# Fitting a minibinder to a DUF3006 protein

How do you grip an exposed, oily helix when the surface beside it is dotted with charges? That is the problem posed by this DUF3006 domain-containing protein from Eubacteriales. Its helix presents leucines and an isoleucine among lysines and arginines, while neighboring strands mix polar and nonpolar groups.

Here is the target: MYYSVDALENGTARLVDDAGGSAFVPAADLPPGAAQGDVLEQRDGVWSAAPEETKRRKARAALLLQQILERKNAPGNGGSE

And our 82-residue starting binder: SEEEFMSLAESFVDVYQKLVRVPKSGLSREEKIAKLEKIRSKFLSIIASLDRPLPNEPMAVTIKVHIYENIALADKLLAALQ

The two are predicted to dock like this:
Amino acid sequence: MYYSVDALENGTARLVDDAGGSAFVPAADLPPGAAQGDVLEQRDGVWSAAPEETKRRKARAALLLQQILERKNAPGNGGSE
Amino acid sequence: SEEEFMSLAESFVDVYQKLVRVPKSGLSREEKIAKLEKIRSKFLSIIASLDRPLPNEPMAVTIKVHIYENIALADKLLAALQ
């Protein structure tokens, strides 16, 4: 199960899981350097970084944003019949 | 909803395009400041909408990171126009 760091405020992190649930965790319990947008795993109650999944999700978001940008800049030539 | 998320992602891209065009524009200094302040406000509005209870979209968290990075860019451009 992957969790995303949604917010870090006042020593508390809000984590969002892939099913839409959320959890509040002390920031001290997170891996060092955890920041907004990082993906974490929980194993046996221990939080660890998932750097490959973090990178993969960043790439997916960048691709989505690029696809939106290209659609908005297209000269109307988007696969019409 | 996923449609709500996609609409917000599209709004971010629209505002992002406005942001990157400001330095190259022929606008006056005061006009650039006013436009950057509006852009910053629009970014904050999109973040507020993403903070509503949406169906879980892992990319919503990542999109907010992109928006905050662009708020920081807008703030740097505003500071440079002092």
């Amino acid at each position: 199960m992957y969790y995303s760091v949604d917010a870090l405020e006042n020593g508390t992190a809000r984590l969002v899981d892939d099913a839409g649930g959320s959890a509040f965790v002390p920031a001290a319990d997170l891996p060092p350097g955890a920041a907004q947008g990082d993906v974490l795993e929980q194993r046996d109650g221990v939080w660890s970084a998932a750097p490959e999944e973090t990178k993969r999700r960043k790439a997916r978001a960048a691709l989505l944003l690029q696809q939106i940008l290209e659609r908005k800049n297209a000269p109307g030539n988007g696969g019409s019949e | 909803s996923e449609e709500e998320f996609m609409s917000l992602a599209e709004s971010f891209v629209d505002v992002y395009q406005k942001l990157v065009r400001v330095p190259k524009s022929g606008l006056s200094r005061e006009e650039k400041i006013a436009k950057l302040e509006k852009i910053r406000s629009k970014f904050l509005s999109i973040i507020a909408s993403l903070d509503r209870p949406l169906p879980n979209e892992p990319m919503a968290v990542t999109i907010k990171v992109h928006i905050y990075e662009n708020i920081a860019l807008a703030d740097k451009l505003l500071a440079a126009l002092q």

Every structure and binding effect here is computed, not measured.

Binder helix 1 lies along the target's Leu64, Leu65, Ile68 and Leu69, while helix 3 spans the target's helix and strands. Each candidate is built on, and compared with, the best design so far, our baseline. Swaps always name binder residues.

## Where the helices meet

We begin with Thr62Ala, for which predicted affinity rises sharply. The threonine rests against target Lys58 and Ala61; alanine only grazes Arg57 and Ala61. But binder Val61 gains a backbone hydrogen bond to target Gln36, and binder Val65 reaches target Gly37 and Lys58. Removing a polar, beta-branched side chain may let helix 3 settle. This becomes the baseline.

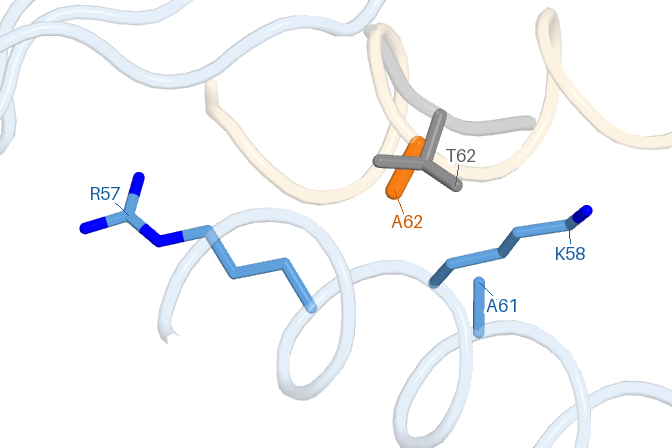
Thr62Ala beside target Arg57, Lys58 and Ala61, with the old side chain gray, the new one orange and target residues blue. Throughout, dashed lines are the polar contacts of just the one model drawn; the text goes by what most predictions agree on, which may be fewer bonds.

The binder bearing His66Phe is predicted to stick less well than the baseline. Phenylalanine keeps histidine's packing on target Lys58, Ala61, Ala62 and Leu65, but cannot hydrogen-bond to the Lys58 backbone. The new contacts of binder Val61 and Val65 also vanish, suggesting that the larger ring unsettles helix 3.

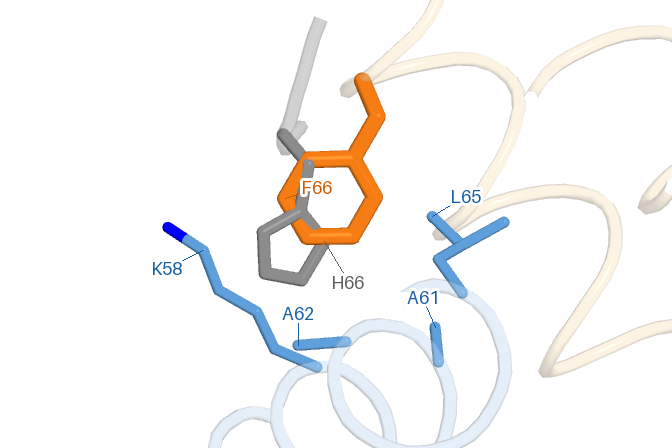
His66Phe with target Lys58, Ala61, Ala62 and Leu65.

With Glu10Pro, the design likely ranks far below the baseline as a binder. Glutamate lies against target Ile68 and Lys72 and forms a salt bridge with Arg71; proline merely brushes Ile68. Lacking a backbone NH, it probably distorts helix 1, where binder Val13 and Asp14 also lose packing.

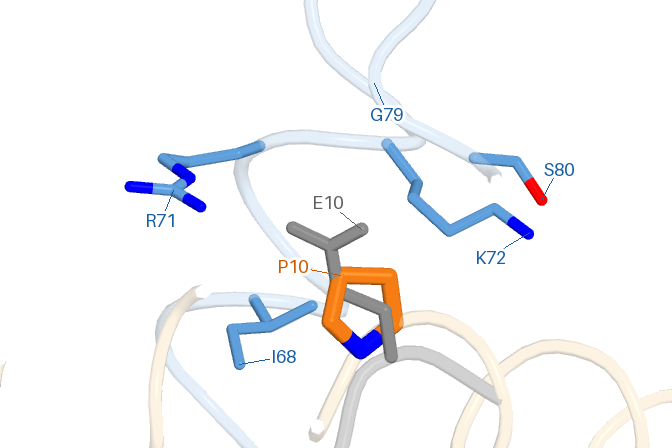
Glu10Pro near target Ile68, Arg71 and Lys72.

## Helix 3 and the strands

Val61Leu + Val65Thr likely makes a much looser binder. Leu61 trades target Ser4 for Val16 and loses the backbone bond to Gln36. Thr65 bonds to Gln36 instead, but leaves Gly37 and Lys58. The new polar contact apparently cannot replace the valines' fit, though we cannot separate the two swaps.

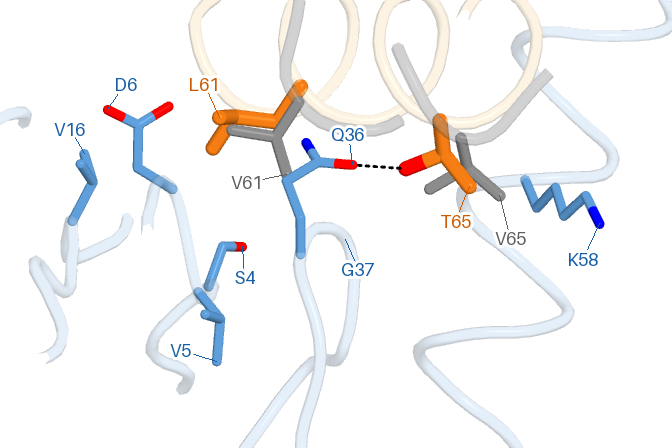
Val61Leu + Val65Thr among target Ser4, Asp6, Val16, Gln36, Gly37 and Lys58.

For Phe12Trp + Pro58Leu, the prediction is a large loss of affinity. Tryptophan keeps phenylalanine's contact with target Leu65, and leucine packs on target Val16 and Asp18, where proline is only loosely engaged. However, binder His66 leaves target Leu65. Added bulk at either position may disturb the fit.

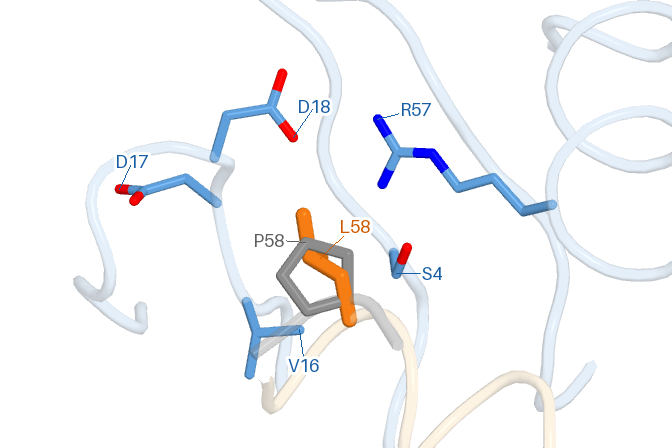
Pro58Leu near target Val16, Asp17, Asp18 and Arg57.

Going smaller with Ala9Gly + Val61Ala, modelled affinity falls steeply. Position 9 only skims target Leu65 and Ile68 either way, but position 61 gives up its packing on target Ser4 and Asp6 and its bond to Gln36. That loss could be responsible, as could glycine loosening helix 1.

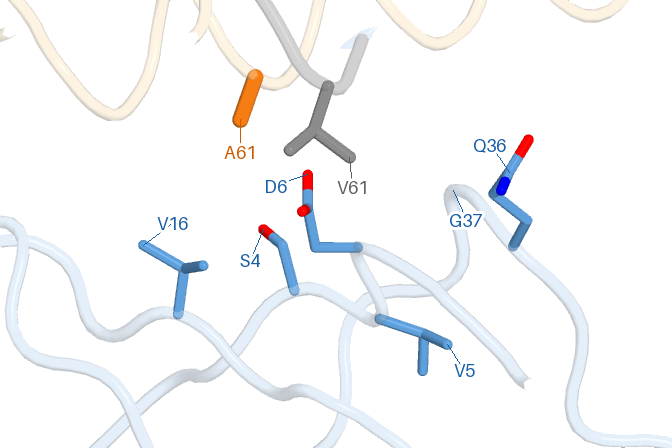
Val61Ala near target Ser4, Asp6 and Gln36.

## Helix 1 and the interface rim

The binder carrying Asp14Met + Tyr68His is expected to stick far less well. Methionine abandons aspartate's salt bridge to target Lys72, and histidine hardly reaches target Gln36, where tyrosine packs. Binder Val61 and Val65 lose contacts too, so the disturbance seems to spread beyond the swaps.

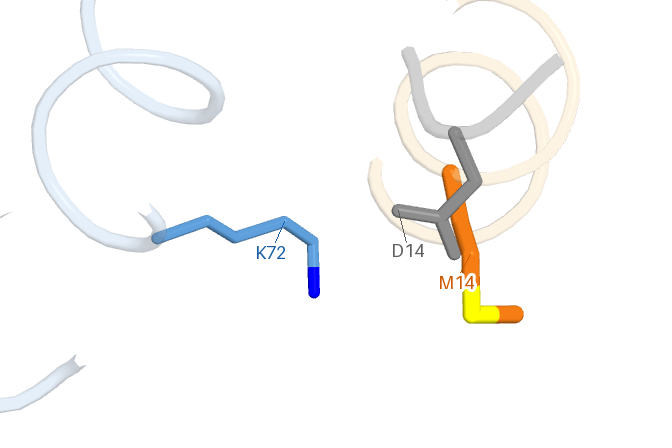
Asp14Met and target Lys72.

With Phe5Met + Tyr68Leu, the candidate likely ranks far below the baseline. Both new side chains keep their partners, target Leu64 and Gln36 respectively. Elsewhere, binder Val61 loses its backbone bond and His66 leaves target Ala61, but the contacts do not reveal why.

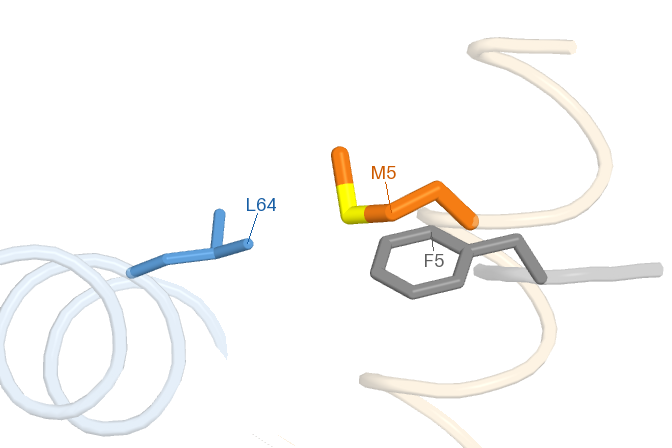
Phe5Met against target Leu64.

Phe12Leu + Tyr68Arg likely makes the binder neither tighter nor looser. Leucine takes over the packing on target Leu65, while arginine has little contact with Gln36. Neither aromatic ring appears essential, at least in this combination. We keep the baseline.

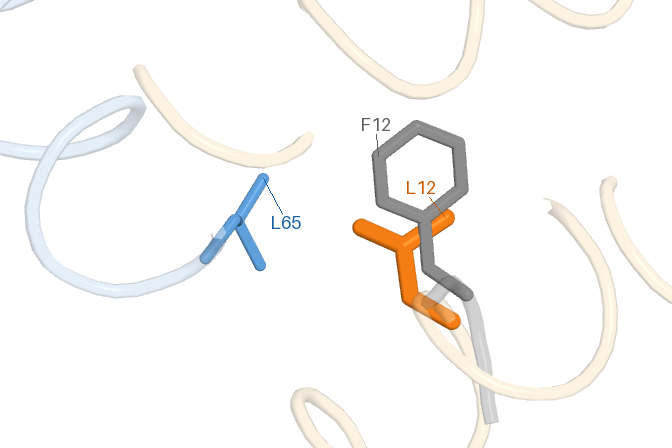
Phe12Leu against target Leu65.

For Phe12Tyr + Asp14Asn, a large drop in affinity is predicted. Tyrosine still meets target Leu65, and asparagine replaces the Lys72 salt bridge with a hydrogen bond. These look like gentle changes, yet binder Val61 and Val65 lose their hold on target Gln36, Gly37 and Lys58. Perhaps the added hydroxyl is awkward in an oily patch, but neither swap is isolated.

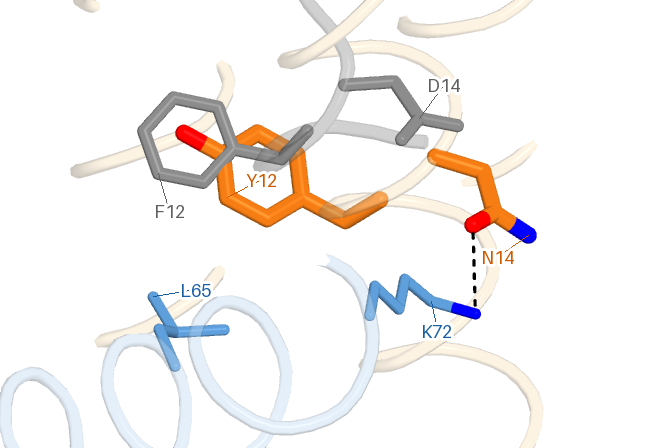
Phe12Tyr + Asp14Asn with target Leu65 and Lys72.

## Across both binding helices

With Val61Leu + Ala62Gly, computed affinity falls a long way. Leucine keeps target Ser4 but loses Asp6 and the backbone bond to Gln36. Glycine, like alanine, only grazes target Arg57 and Ala61, and may make helix 3 too flexible. Both candidates containing Leu61 fare poorly, although each carries another swap.

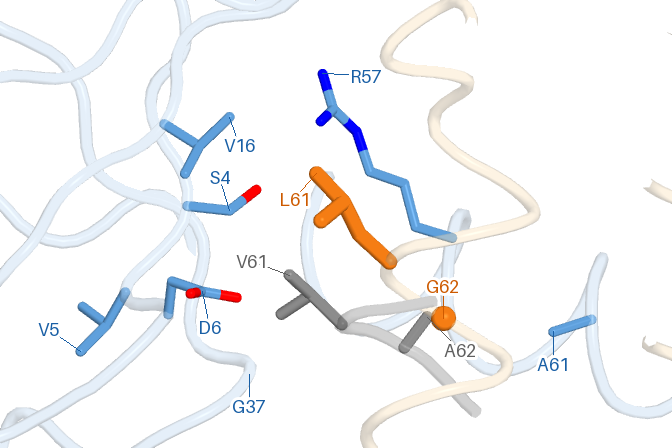
Val61Leu + Ala62Gly near target Ser4, Asp6, Arg57 and Ala61.

The binder bearing Phe5Glu + Lys64Glu is predicted to stick much less well. Glu5 no longer covers target Leu64, and Glu64 puts a negative charge where lysine pairs with target Asp6. Binder Arg52 picks up a salt bridge to Asp6, apparently not enough to offset these mismatches.

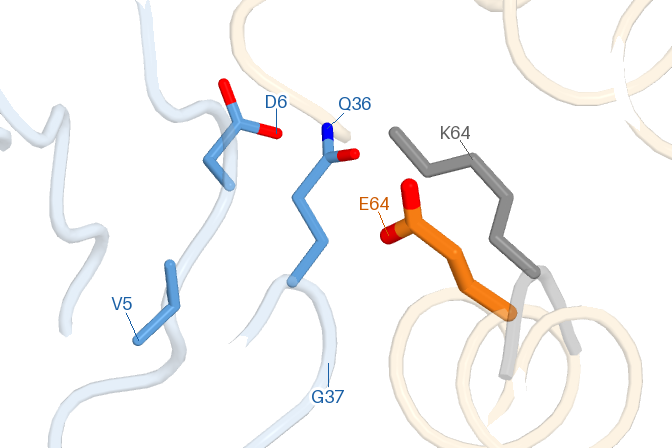
Lys64Glu near target Asp6 and Gln36.

With Asp14Ser, the design likely ranks alongside the baseline. A hydrogen bond replaces the salt bridge and packing with target Lys72. So this charge seems dispensable, and its loss alone probably does not explain the earlier methionine and asparagine results. The baseline stays.

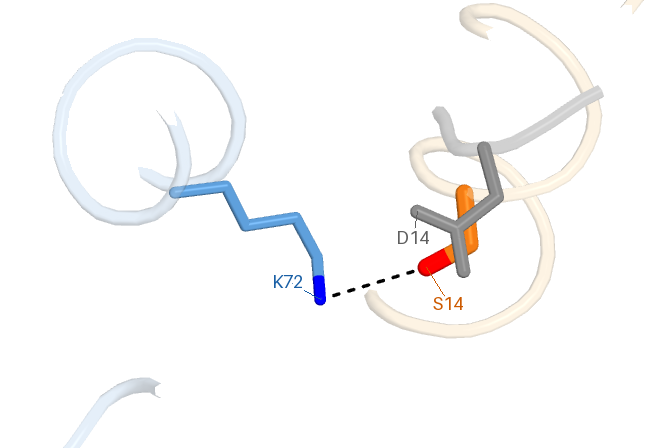
Asp14Ser and target Lys72.

Asp14Ser + Ala62Phe likely makes a tighter binder. Serine now scarcely meets target Lys72, but phenylalanine reaches well beyond alanine, packing on target Ser4, Gly37, Val39 and Arg57. Since Asp14Ser alone is neutral, the ring probably supplies the gain, even as binder His66 loses its hydrogen bond. Position 62 has room for bulk of a suitable shape. Both swaps enter the baseline.

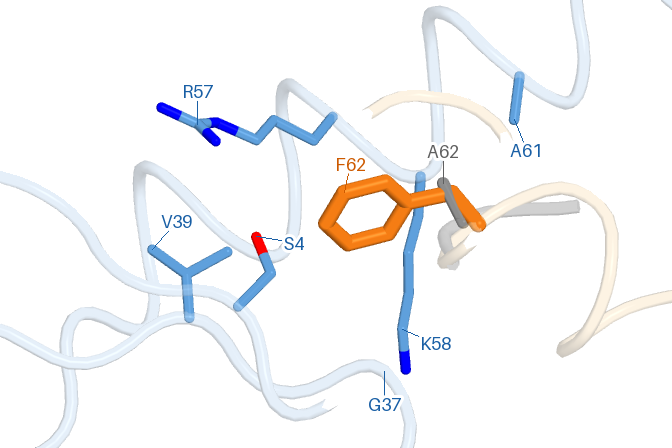
Ala62Phe among target Ser4, Gly37, Val39, Arg57, Lys58 and Ala61.

For Glu57Ala + His66Phe, we get a large predicted loss of affinity. Glu57 has no stable partner, and alanine only brushes target Val16 and Gly20. Phe66 adds target Lys58 and Ala61 to histidine's contacts, yet binder Phe62 leaves target Ser4 and Val61 again loses its backbone bond. Histidine has no hydrogen bond to lose here, so a shifted helix better fits both Phe66 candidates.

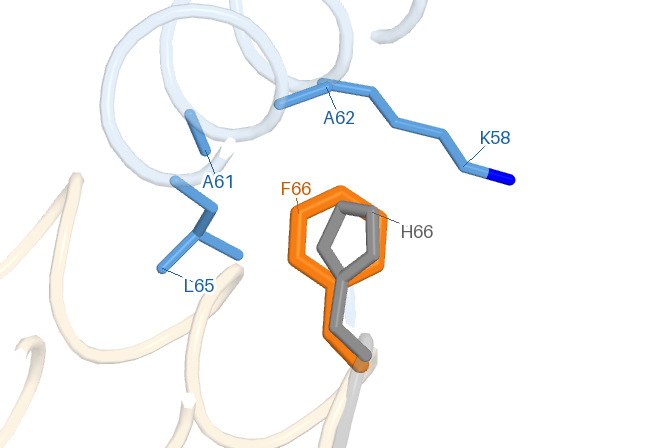
His66Phe beside target Lys58, Ala61, Ala62 and Leu65.

For Glu10Asp, predicted affinity stays level. The shorter acid gives up target Ile68 and Arg71 and pairs with Lys72 instead. This basic stretch seems to offer alternative partners, which supports a backbone explanation for the proline result. We retain glutamate.

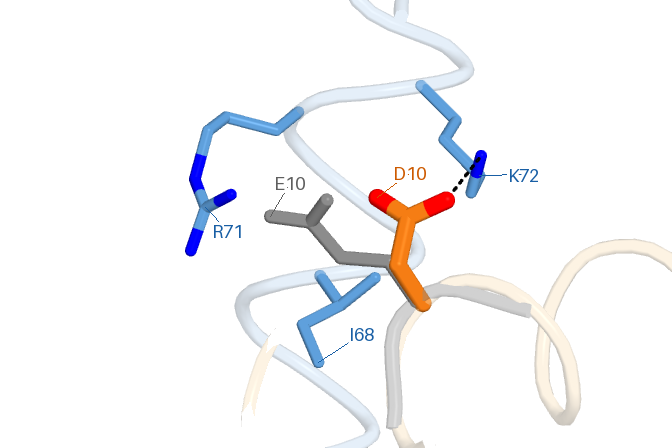
Glu10Asp near target Ile68, Arg71 and Lys72.

The binder bearing Phe5Leu is expected to stick as well as the baseline. Leucine still covers target Leu64, now joined by binder Ala9. Nonpolar contact seems sufficient here without a ring. The swap is not carried forward.

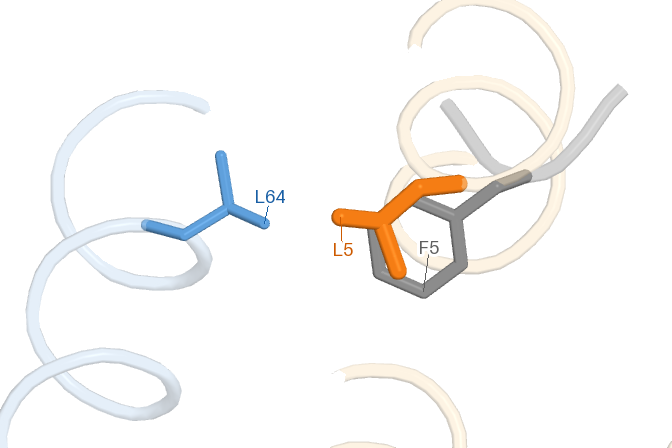
Phe5Leu against target Leu64.

## Helix 2 and the adjoining loop

With Pro53Glu, the design likely ranks above the baseline as a binder. Neither residue makes a lasting target contact. In the adjoining loop, though, the binder's Pro55 backbone and Asn56 gain hydrogen bonds to target Arg14, and Asn56 also bonds to the target's Gly20 backbone. Binder Lys64 no longer sits near the like-charged Arg14. Removing proline's constraint may let the loop reposition. We keep this swap.

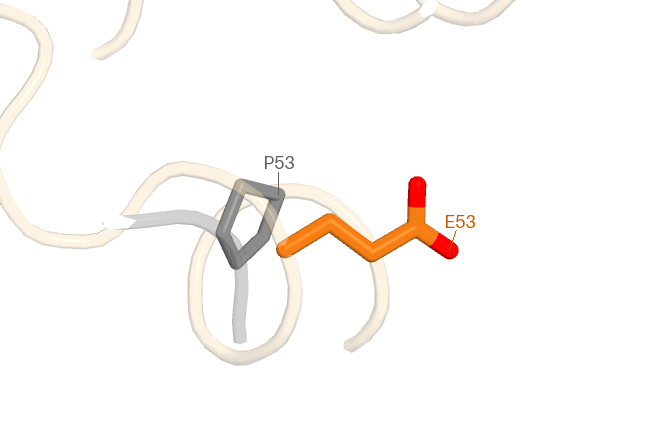
Pro53Glu, with no target residue close enough to be drawn.

## What this target wants

That candidate is the best overall. It differs from the start by Asp14Ser + Pro53Glu + Thr62Phe and is predicted to bind far better, with a confidently modelled interface.

Its sequence is: SEEEFMSLAESFVSVYQKLVRVPKSGLSREEKIAKLEKIRSKFLSIIASLDRELPNEPMAVFIKVHIYENIALADKLLAALQ

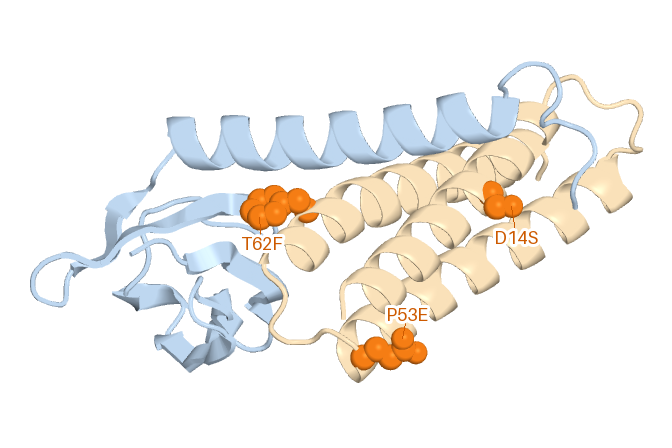
The final complex, with the target pale blue, the binder pale orange and side chains that differ from the start as orange spheres.

The predictions favor a nonpolar face on helix 1, with binder Phe5, Met6, Phe12 and Val13 covering target Leu64, Leu65, Ile68 and Leu69. Leucine appears acceptable at binder position 5 or 12. The rim is more flexible, taking either acid at 10 and aspartate or serine at 14.

On helix 3, they favor phenylalanine at 62, reaching between the target's helix and strands, and valine at 61, with its backbone bonded to target Gln36. Histidine is preferred at 66, and Lys64 supplies a positive partner for target Asp6. Glutamate at 53 accompanies a loop that bonds to target Arg14 and Gly20.

They argue against proline at binder position 10, threonine at 62 and phenylalanine at 66. Less certainly, because these swaps come in pairs, they discourage resizing Val61, enlarging Phe12, adding glycine to the binding helices, and placing acids at 5 or 64.